User: The target is a putative deoxyribonuclease from Desulfosporosinus sp. I2.

Target sequence: MDFSSRYINEKKQQIEIFDFICEHAKNKIMTVHCKKAEIELVETLTTHKNKKVILHWYSGDQFWLEQFLQLGCYFSINSNMISSIKGREIIFNLPLNRILIESDGPFSRINNKKFTCDLLYKIYENLKQLLQNENMEEIIANNFIRLAE

Starting binder: SEDLSFEEFAREVKPLARRMRKDNDSSVEVRAEEDEEDGLRYLDIRLRYDDDDDDDDDDDDVDFEVRIMFPQ

Computed backbone of the complex, before any changes:
């Protein structure tokens, strides 16, 4: 088996599934995590014009961050992002009206209380300290309301 | 209408996941959940590529996951 052909087929299959999802979930809130596939994600969202998209644990560069912002995407922040130098840099470059929070689980939930209240409290406190903004709960609540409208 | 229901989505995605597992060393996970706190249903679609034991550095794996929230 040609290894280059194998990698191309795997990425093509991911894009086919995501394309199907975007075509058929246009009015649904979607949380998306992708690694090393930002261009394909941007292209697919551009084609289908999904408006209710949240980037989970974004770890890409500033160029792709700006492309996702242009598409209207929101960004969910977890404690890993707050505690890392690159994660904090990403958070500082986000407009406040696009910030959401999430738990740290592999299938994280936005504003989900399935994890303990102590964890959510710590995420909010760390975010308020990082951004020097005491109103982050209200801001994030309004962001989610706007996303869901 | 272009949007699929939760049941229609699950029905369409599961055969795709089976085909991918047969063609590659990929793992495809489709999970359906109802959260008792919010009463909403979620469909989680996760695509992971199994690494060969020989090619394991850092976090180089391609990892793609989507969670779709379905209102009641």
């Amino acid at each position: 088996m040609d290894f280059s052909s194998r990698y191309i087929n795997e990425k093509k299959q991911q894009i086919e599934i995501f394309d199907f999802i975007c075509e058929h979930a246009k009015n649904k809130i979607m949380t998306v995590h992708c690694k090393k596939a930002e261009i394909e994600l941007v292209e697919t969202l551009t084609t289908h014009k999904n408006k209710k998209v949240i980037l989970h644990w974004y770890s890409g560069d500033q160029f792709w961050l700006e492309q996702f912002l242009q598409l209207g995407c929101y960004f969910s922040i977890n404690s890993n992002m707050i505690s890392s130098i690159k994660g904090r840099e990403i958070i500082f470059n986000l407009p406040l009206n696009r910030i959401l929070i999430e738990s740290d689980g592999p299938f994280s939930r936005i504003n989900n209380k399935k994890f303990t209240c102590d964890l959510l409290y710590k995420i909010y406190e760390n975010l308020k300290q990082l951004l020097q903004n005491e109103n982050m709960e209200e801001i994030i609540a309004n962001n989610f309301i706007r996303l869901a409208e | 209408s272009e949007d699929l229901s939760f049941e229609e989505f699950a029905r369409e995605v599961k055969p795709l996941a089976r085909r991918m597992r047969k063609d590659n060393d990929s793992s495809v996970e489709v999970r359906a959940e109802e959260d008792e706190e919010d009463g909403l249903r979620y469909l989680d679609i996760r695509l992971r590529y199994d690494d060969d034991d020989d090619d394991d550095d850092d976090d180089d794996d391609v990892d793609f996951e989507v969670r779709i929230m379905f209102p009641q």

Reply: All structures and binding effects here are computed predictions, not laboratory measurements.

User: Gain, loss or no change from F70Q in the binder?

Reply: A predicted loss. On the binder's third strand, F70 rests against target K28, which glutamine only grazes. The ring probably covers the lysine's hydrocarbon stem better.

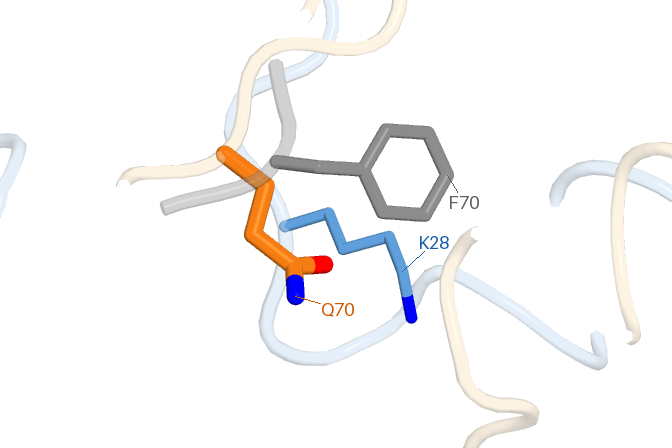
F70Q beside target K28, with the old side chain gray, the new one orange and target residues blue. The close-ups each come from a single predicted structure, whose polar contacts are dashed; only those that persist from model to model count as bonds in the text.

User: Is the binder improved by E33V+D63E?

Reply: It appears so in the prediction, and this candidate becomes the baseline. V33, on the first strand, gives up a salt bridge to target R109. E63, on the third, keeps the backbone hydrogen bond to target K35 and now lies against that residue too. Its longer reach may help, but neither mutation can be credited alone.

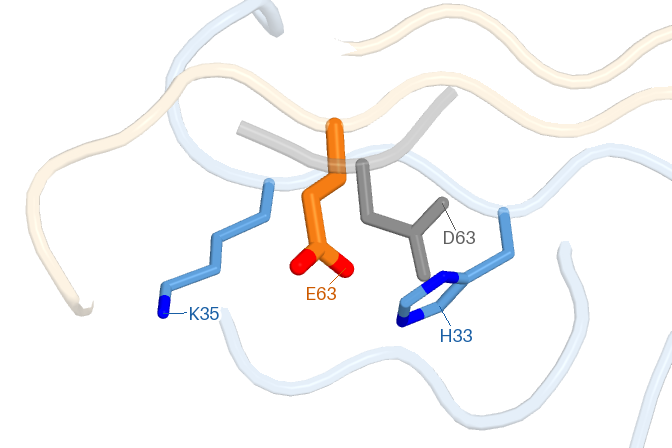
D63E with target H33 and K35.

User: How would L4M+R67Q change the interaction?

Reply: It is predicted to weaken it. M4, in the opening loop, keeps leucine's contacts with target F20 and H24. On the third strand, Q67 trades arginine's hydrogen bond to the target's P106 backbone for one to target T31. That may be a poor exchange, though either mutation could be responsible.

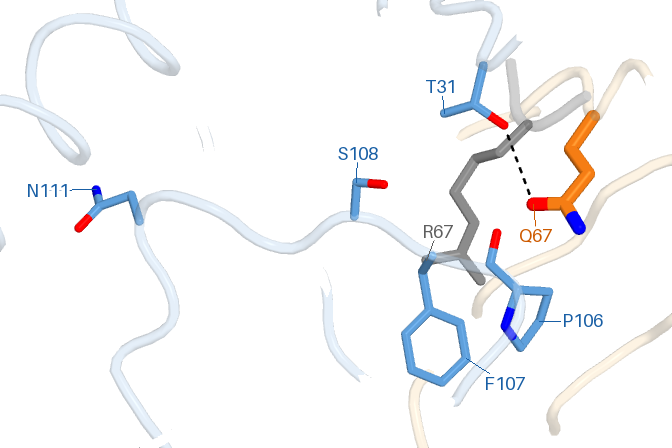
R67Q near target T31, P106 and F107.

User: Does binding survive Y42F intact?

Reply: Yes, predicted binding is about the same, and the baseline stays. Neither ring at this second-strand position steadily touches the target, so the hydroxyl seems dispensable.

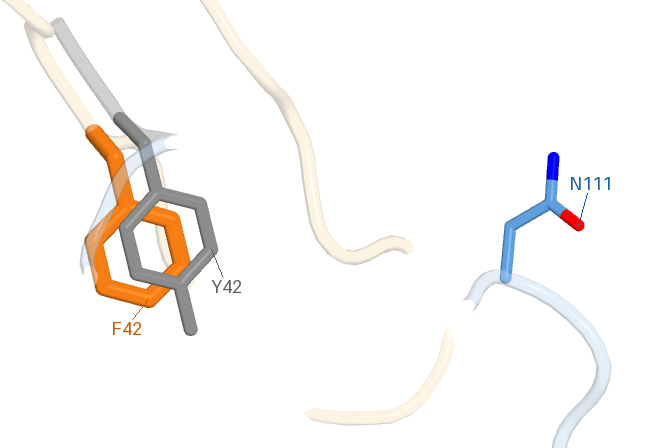
Y42F near target N111.

User: Gain, loss or no change from A17F+Y42T?

Reply: A large predicted loss. In the binder's helix, F17 presses on target I17, which alanine only brushed, while binder V13 loses its contact there. T42, like tyrosine, has no steady target contact. Helix crowding or poorer support within the binder could contribute.

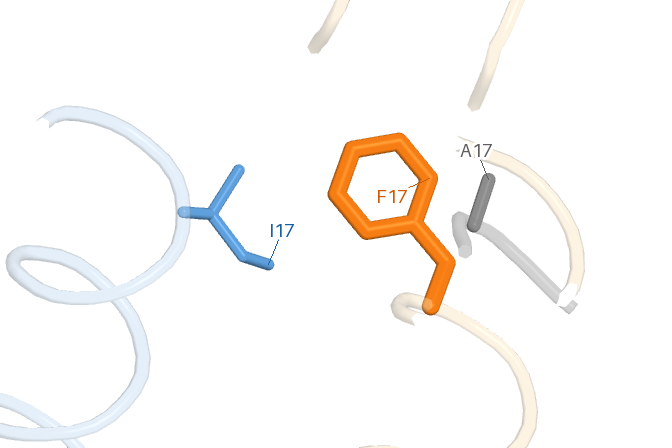
A17F beside target I17.

User: Is the binder improved by D3K+D38L?

Reply: It appears not; predicted binding worsens sharply. In the opening loop, D3 nestles against target H24 through N27, hydrogen-bonds to the K26 and N27 backbone and forms a salt bridge with K28. Lysine keeps only a contact with N27. Binder loop position 38 has no steady contact either way, so a positive charge among target lysines is the likelier cause.

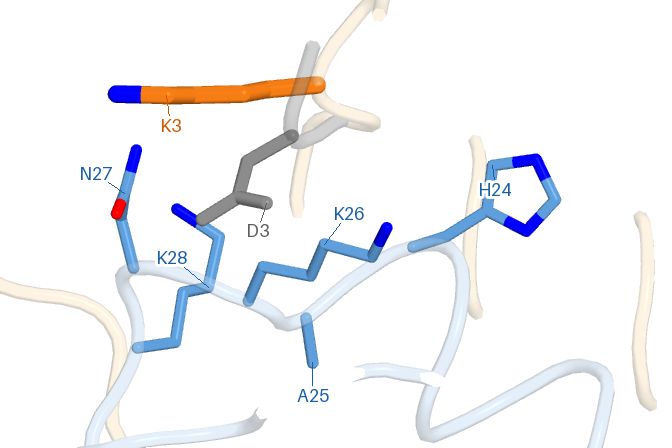
D3K with target H24 through K28.

User: How would D3E change the interaction?

Reply: It is expected to weaken it. Glutamate retains aspartate's contacts and adds a hydrogen bond to target N27, so the contacts don't explain the loss. The shorter, less flexible acid may simply fit better.

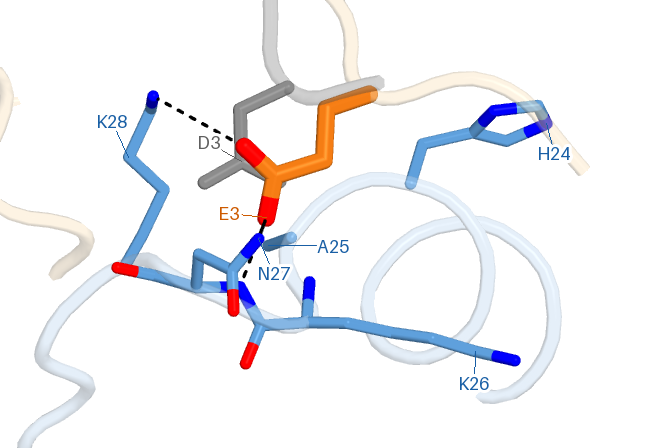
D3E with target H24 through K28.

User: Does binding survive S1Q+V33I intact?

Reply: No, it weakens in the prediction. The binder's terminal serine skims target E23, while glutamine makes no steady contact, nor does either residue at binder position 33. Elsewhere, binder V13 leaves target I17 and binder D44 leaves target F107, suggesting an indirect effect.

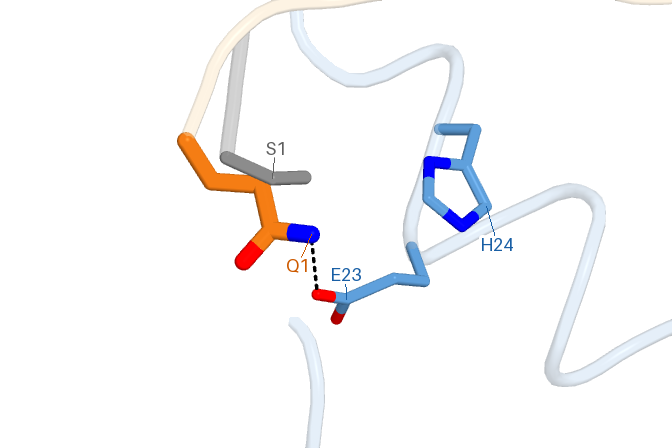
S1Q near target E23 and H24.

User: Gain, loss or no change from R46F?

Reply: A predicted loss. On the second strand, R46 lies against target F107. Phenylalanine loses that contact, as does neighboring binder D44. Arginine's reach and positive charge may suit the aromatic ring.

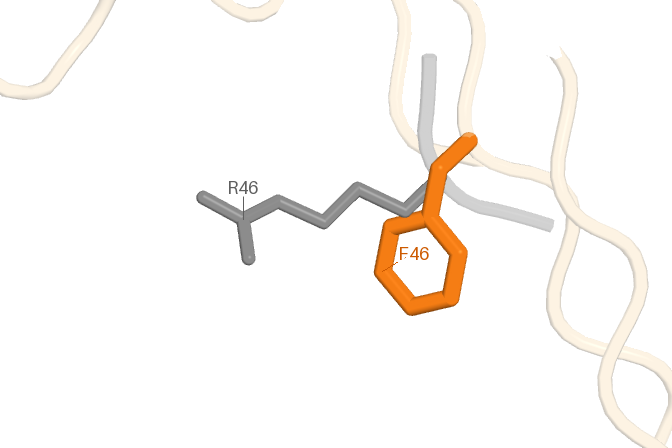
R46F, with the old binder laid onto the new pose and no target residue close enough to draw.

User: Is the binder improved by Y42W?

Reply: It appears not; predicted binding is far worse. Where tyrosine had no steady contact, tryptophan just reaches target F107, but binder D44 loses F107 and binder E37 loses target K113. The larger ring may disturb its neighbors.

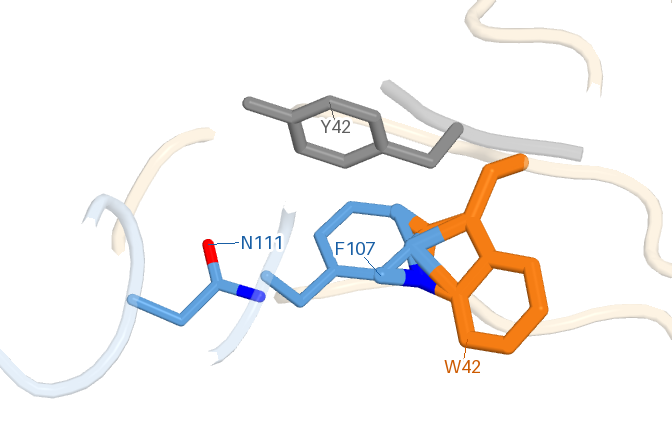
Y42W near target F107 and N111.

User: How would F9Y+E65R change the interaction?

Reply: It is predicted to weaken it greatly. In the helix, Y9 gains hydrogen bonds to the target backbone at I21, H24 and A25 but loses phenylalanine's contact with F20. On the third strand, R65 keeps its backbone bond to target H33 and its contact with F107 but leaves P106. Lost nonpolar contact or the charge reversal could be responsible.

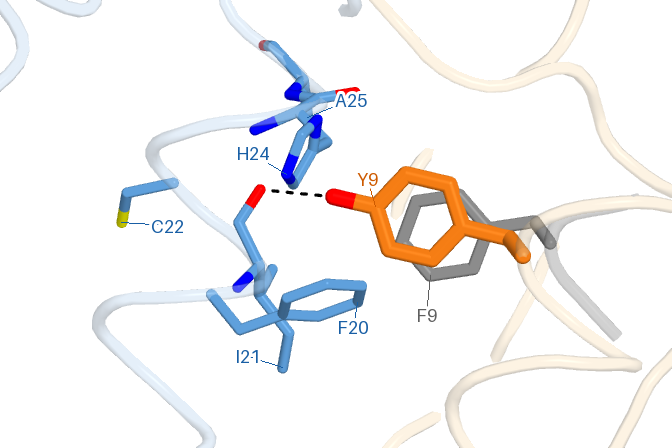
Y9 replacing F9 near target F20, I21, H24 and A25.

User: Does binding survive R31M+E37T intact?

Reply: No, predicted binding drops steeply. First-strand R31 leans on target F107, while methionine does not, and binder D44 and R46 also lose F107. In the following loop, T37 scarcely reaches target K113, which glutamate touched. Both mutations remove potentially useful charges, and their effects can't be separated.

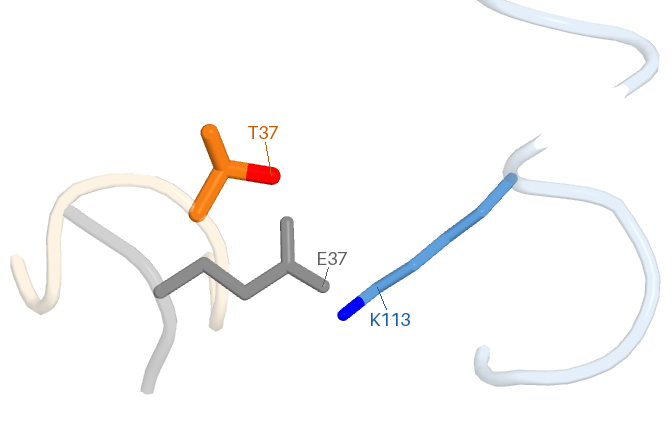
E37T near target K113, with the old binder laid onto the new pose.

User: Gain, loss or no change from L47R?

Reply: A predicted loss. Second-strand L47 sits against target I17, whereas arginine only brushes target E10, Q13 and Q14. This spot probably prefers a nonpolar side chain.

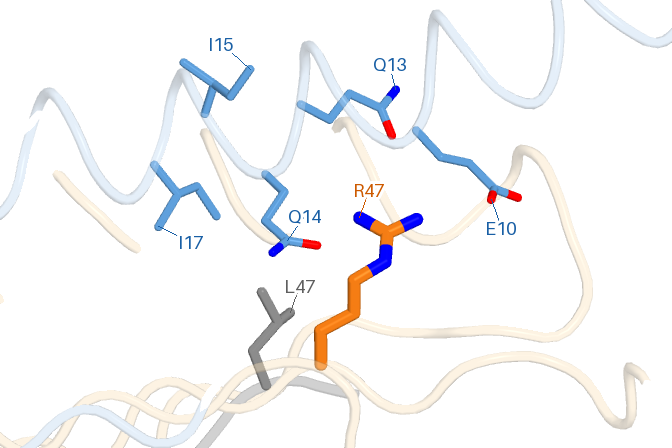
L47R near target E10, Q13, Q14 and I17.

User: Is the binder improved by R67Q alone?

Reply: It appears not; predicted binding worsens even without L4M. Glutamine keeps the backbone pairing with target T31 and touches P106 and F107, but again lacks the hydrogen bond to the P106 backbone. Arginine's length may matter here.

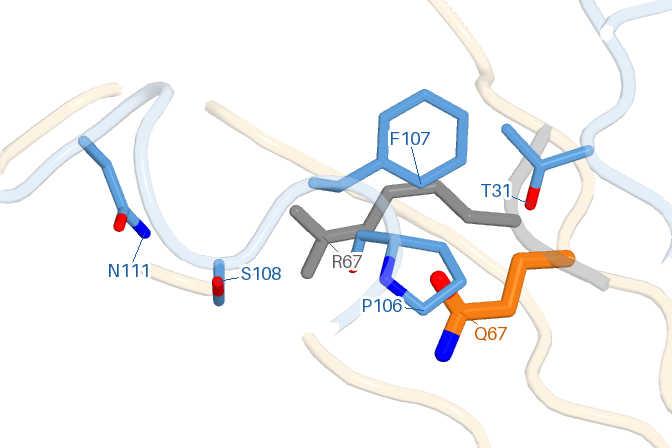
R67Q with target T31, P106 and F107.

User: How would D3E+L16K change the interaction?

Reply: It is expected to weaken it. E3 keeps the backbone bonds and salt bridge but no longer rests on target H24 or K26. In the helix, K16 retains leucine's contacts with target I17 and F20 but loses E16, despite the opposite charges. D3E alone is already unfavorable, so lysine's share is unclear.

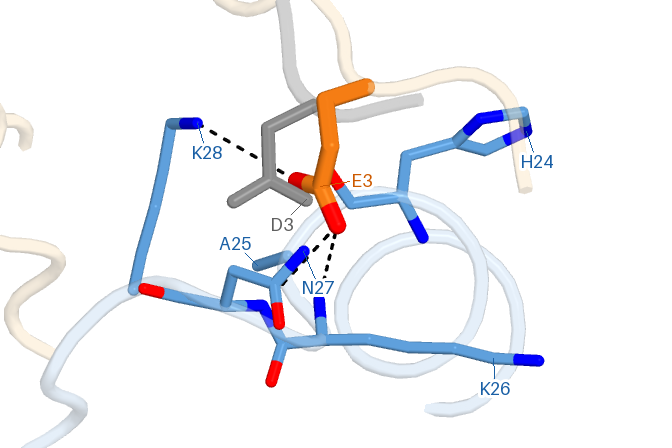
D3E beside target H24 through K28.

User: Does binding survive A17F alone intact?

Reply: No, predicted binding weakens. The ring again meets target I17 while binder V13 loses it, possibly through crowding, though distant mutations also break that contact. The loss is smaller than with A17F+Y42T, suggesting that threonine adds its own penalty.

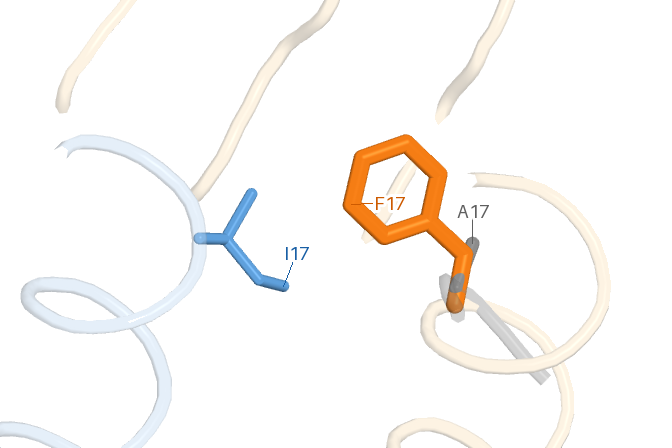
A17F against target I17.

User: Gain, loss or no change from F9L?

Reply: A predicted gain, making this the baseline. Leucine keeps the contact with target F20 but gives up I21 and H24, while binder V62 gains target A37. A smaller side chain may let the helix settle better, though the contacts don't establish that.

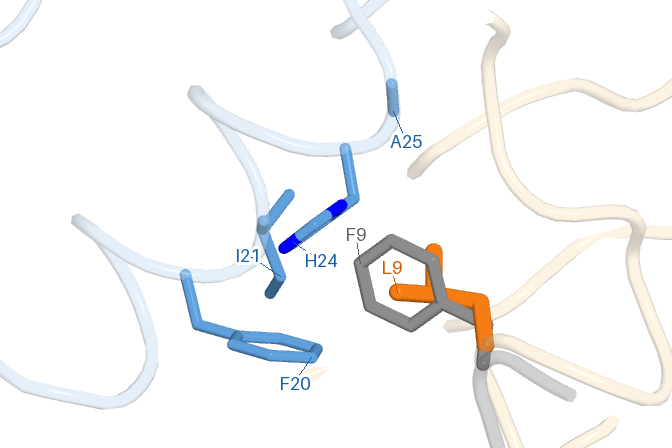
F9L near target F20, I21, H24 and A25.

User: Which design is best overall, and what does this target want?

Reply: The best carries F9L+E33V+D63E and is predicted to bind far better than the start, with a confidently modelled interface.

Final binder: SEDLSFEELAREVKPLARRMRKDNDSSVEVRAVEDEEDGLRYLDIRLRYDDDDDDDDDDDDVEFEVRIMFPQ

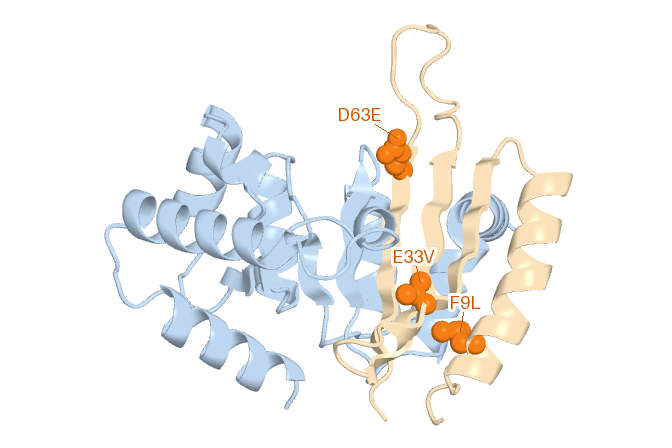
The final complex, with the target pale blue, the binder pale orange and side chains that differ from the start as orange spheres.

The predictions favor a binder strand pairing its backbone with the target's: E63 with K35, E65 with H33, R67 with T31 and M69 with I29. Along it, binder F64, V66 and I68 supply nonpolar bulk against target residues including F18, M30, V32 and I21, while binder F70 covers target K28.

Against the target helix around I17 and F20, the predictions favor moderately sized nonpolar residues: binder L9, V13 and L16, with a small A17 and nonpolar L47 nearby. Binder D3 suits the target's K26–K28 loop better than a longer acid, and binder arginines at 31, 46 and 67 suit target P106 and F107. Tyrosine or phenylalanine serves at binder position 42.

The predictions disfavor extra bulk at binder positions 17 and 42, arginine at 47, glutamine at 67 or 70 and, probably, positive charge at 3. Added contacts alone do not ensure better predicted binding.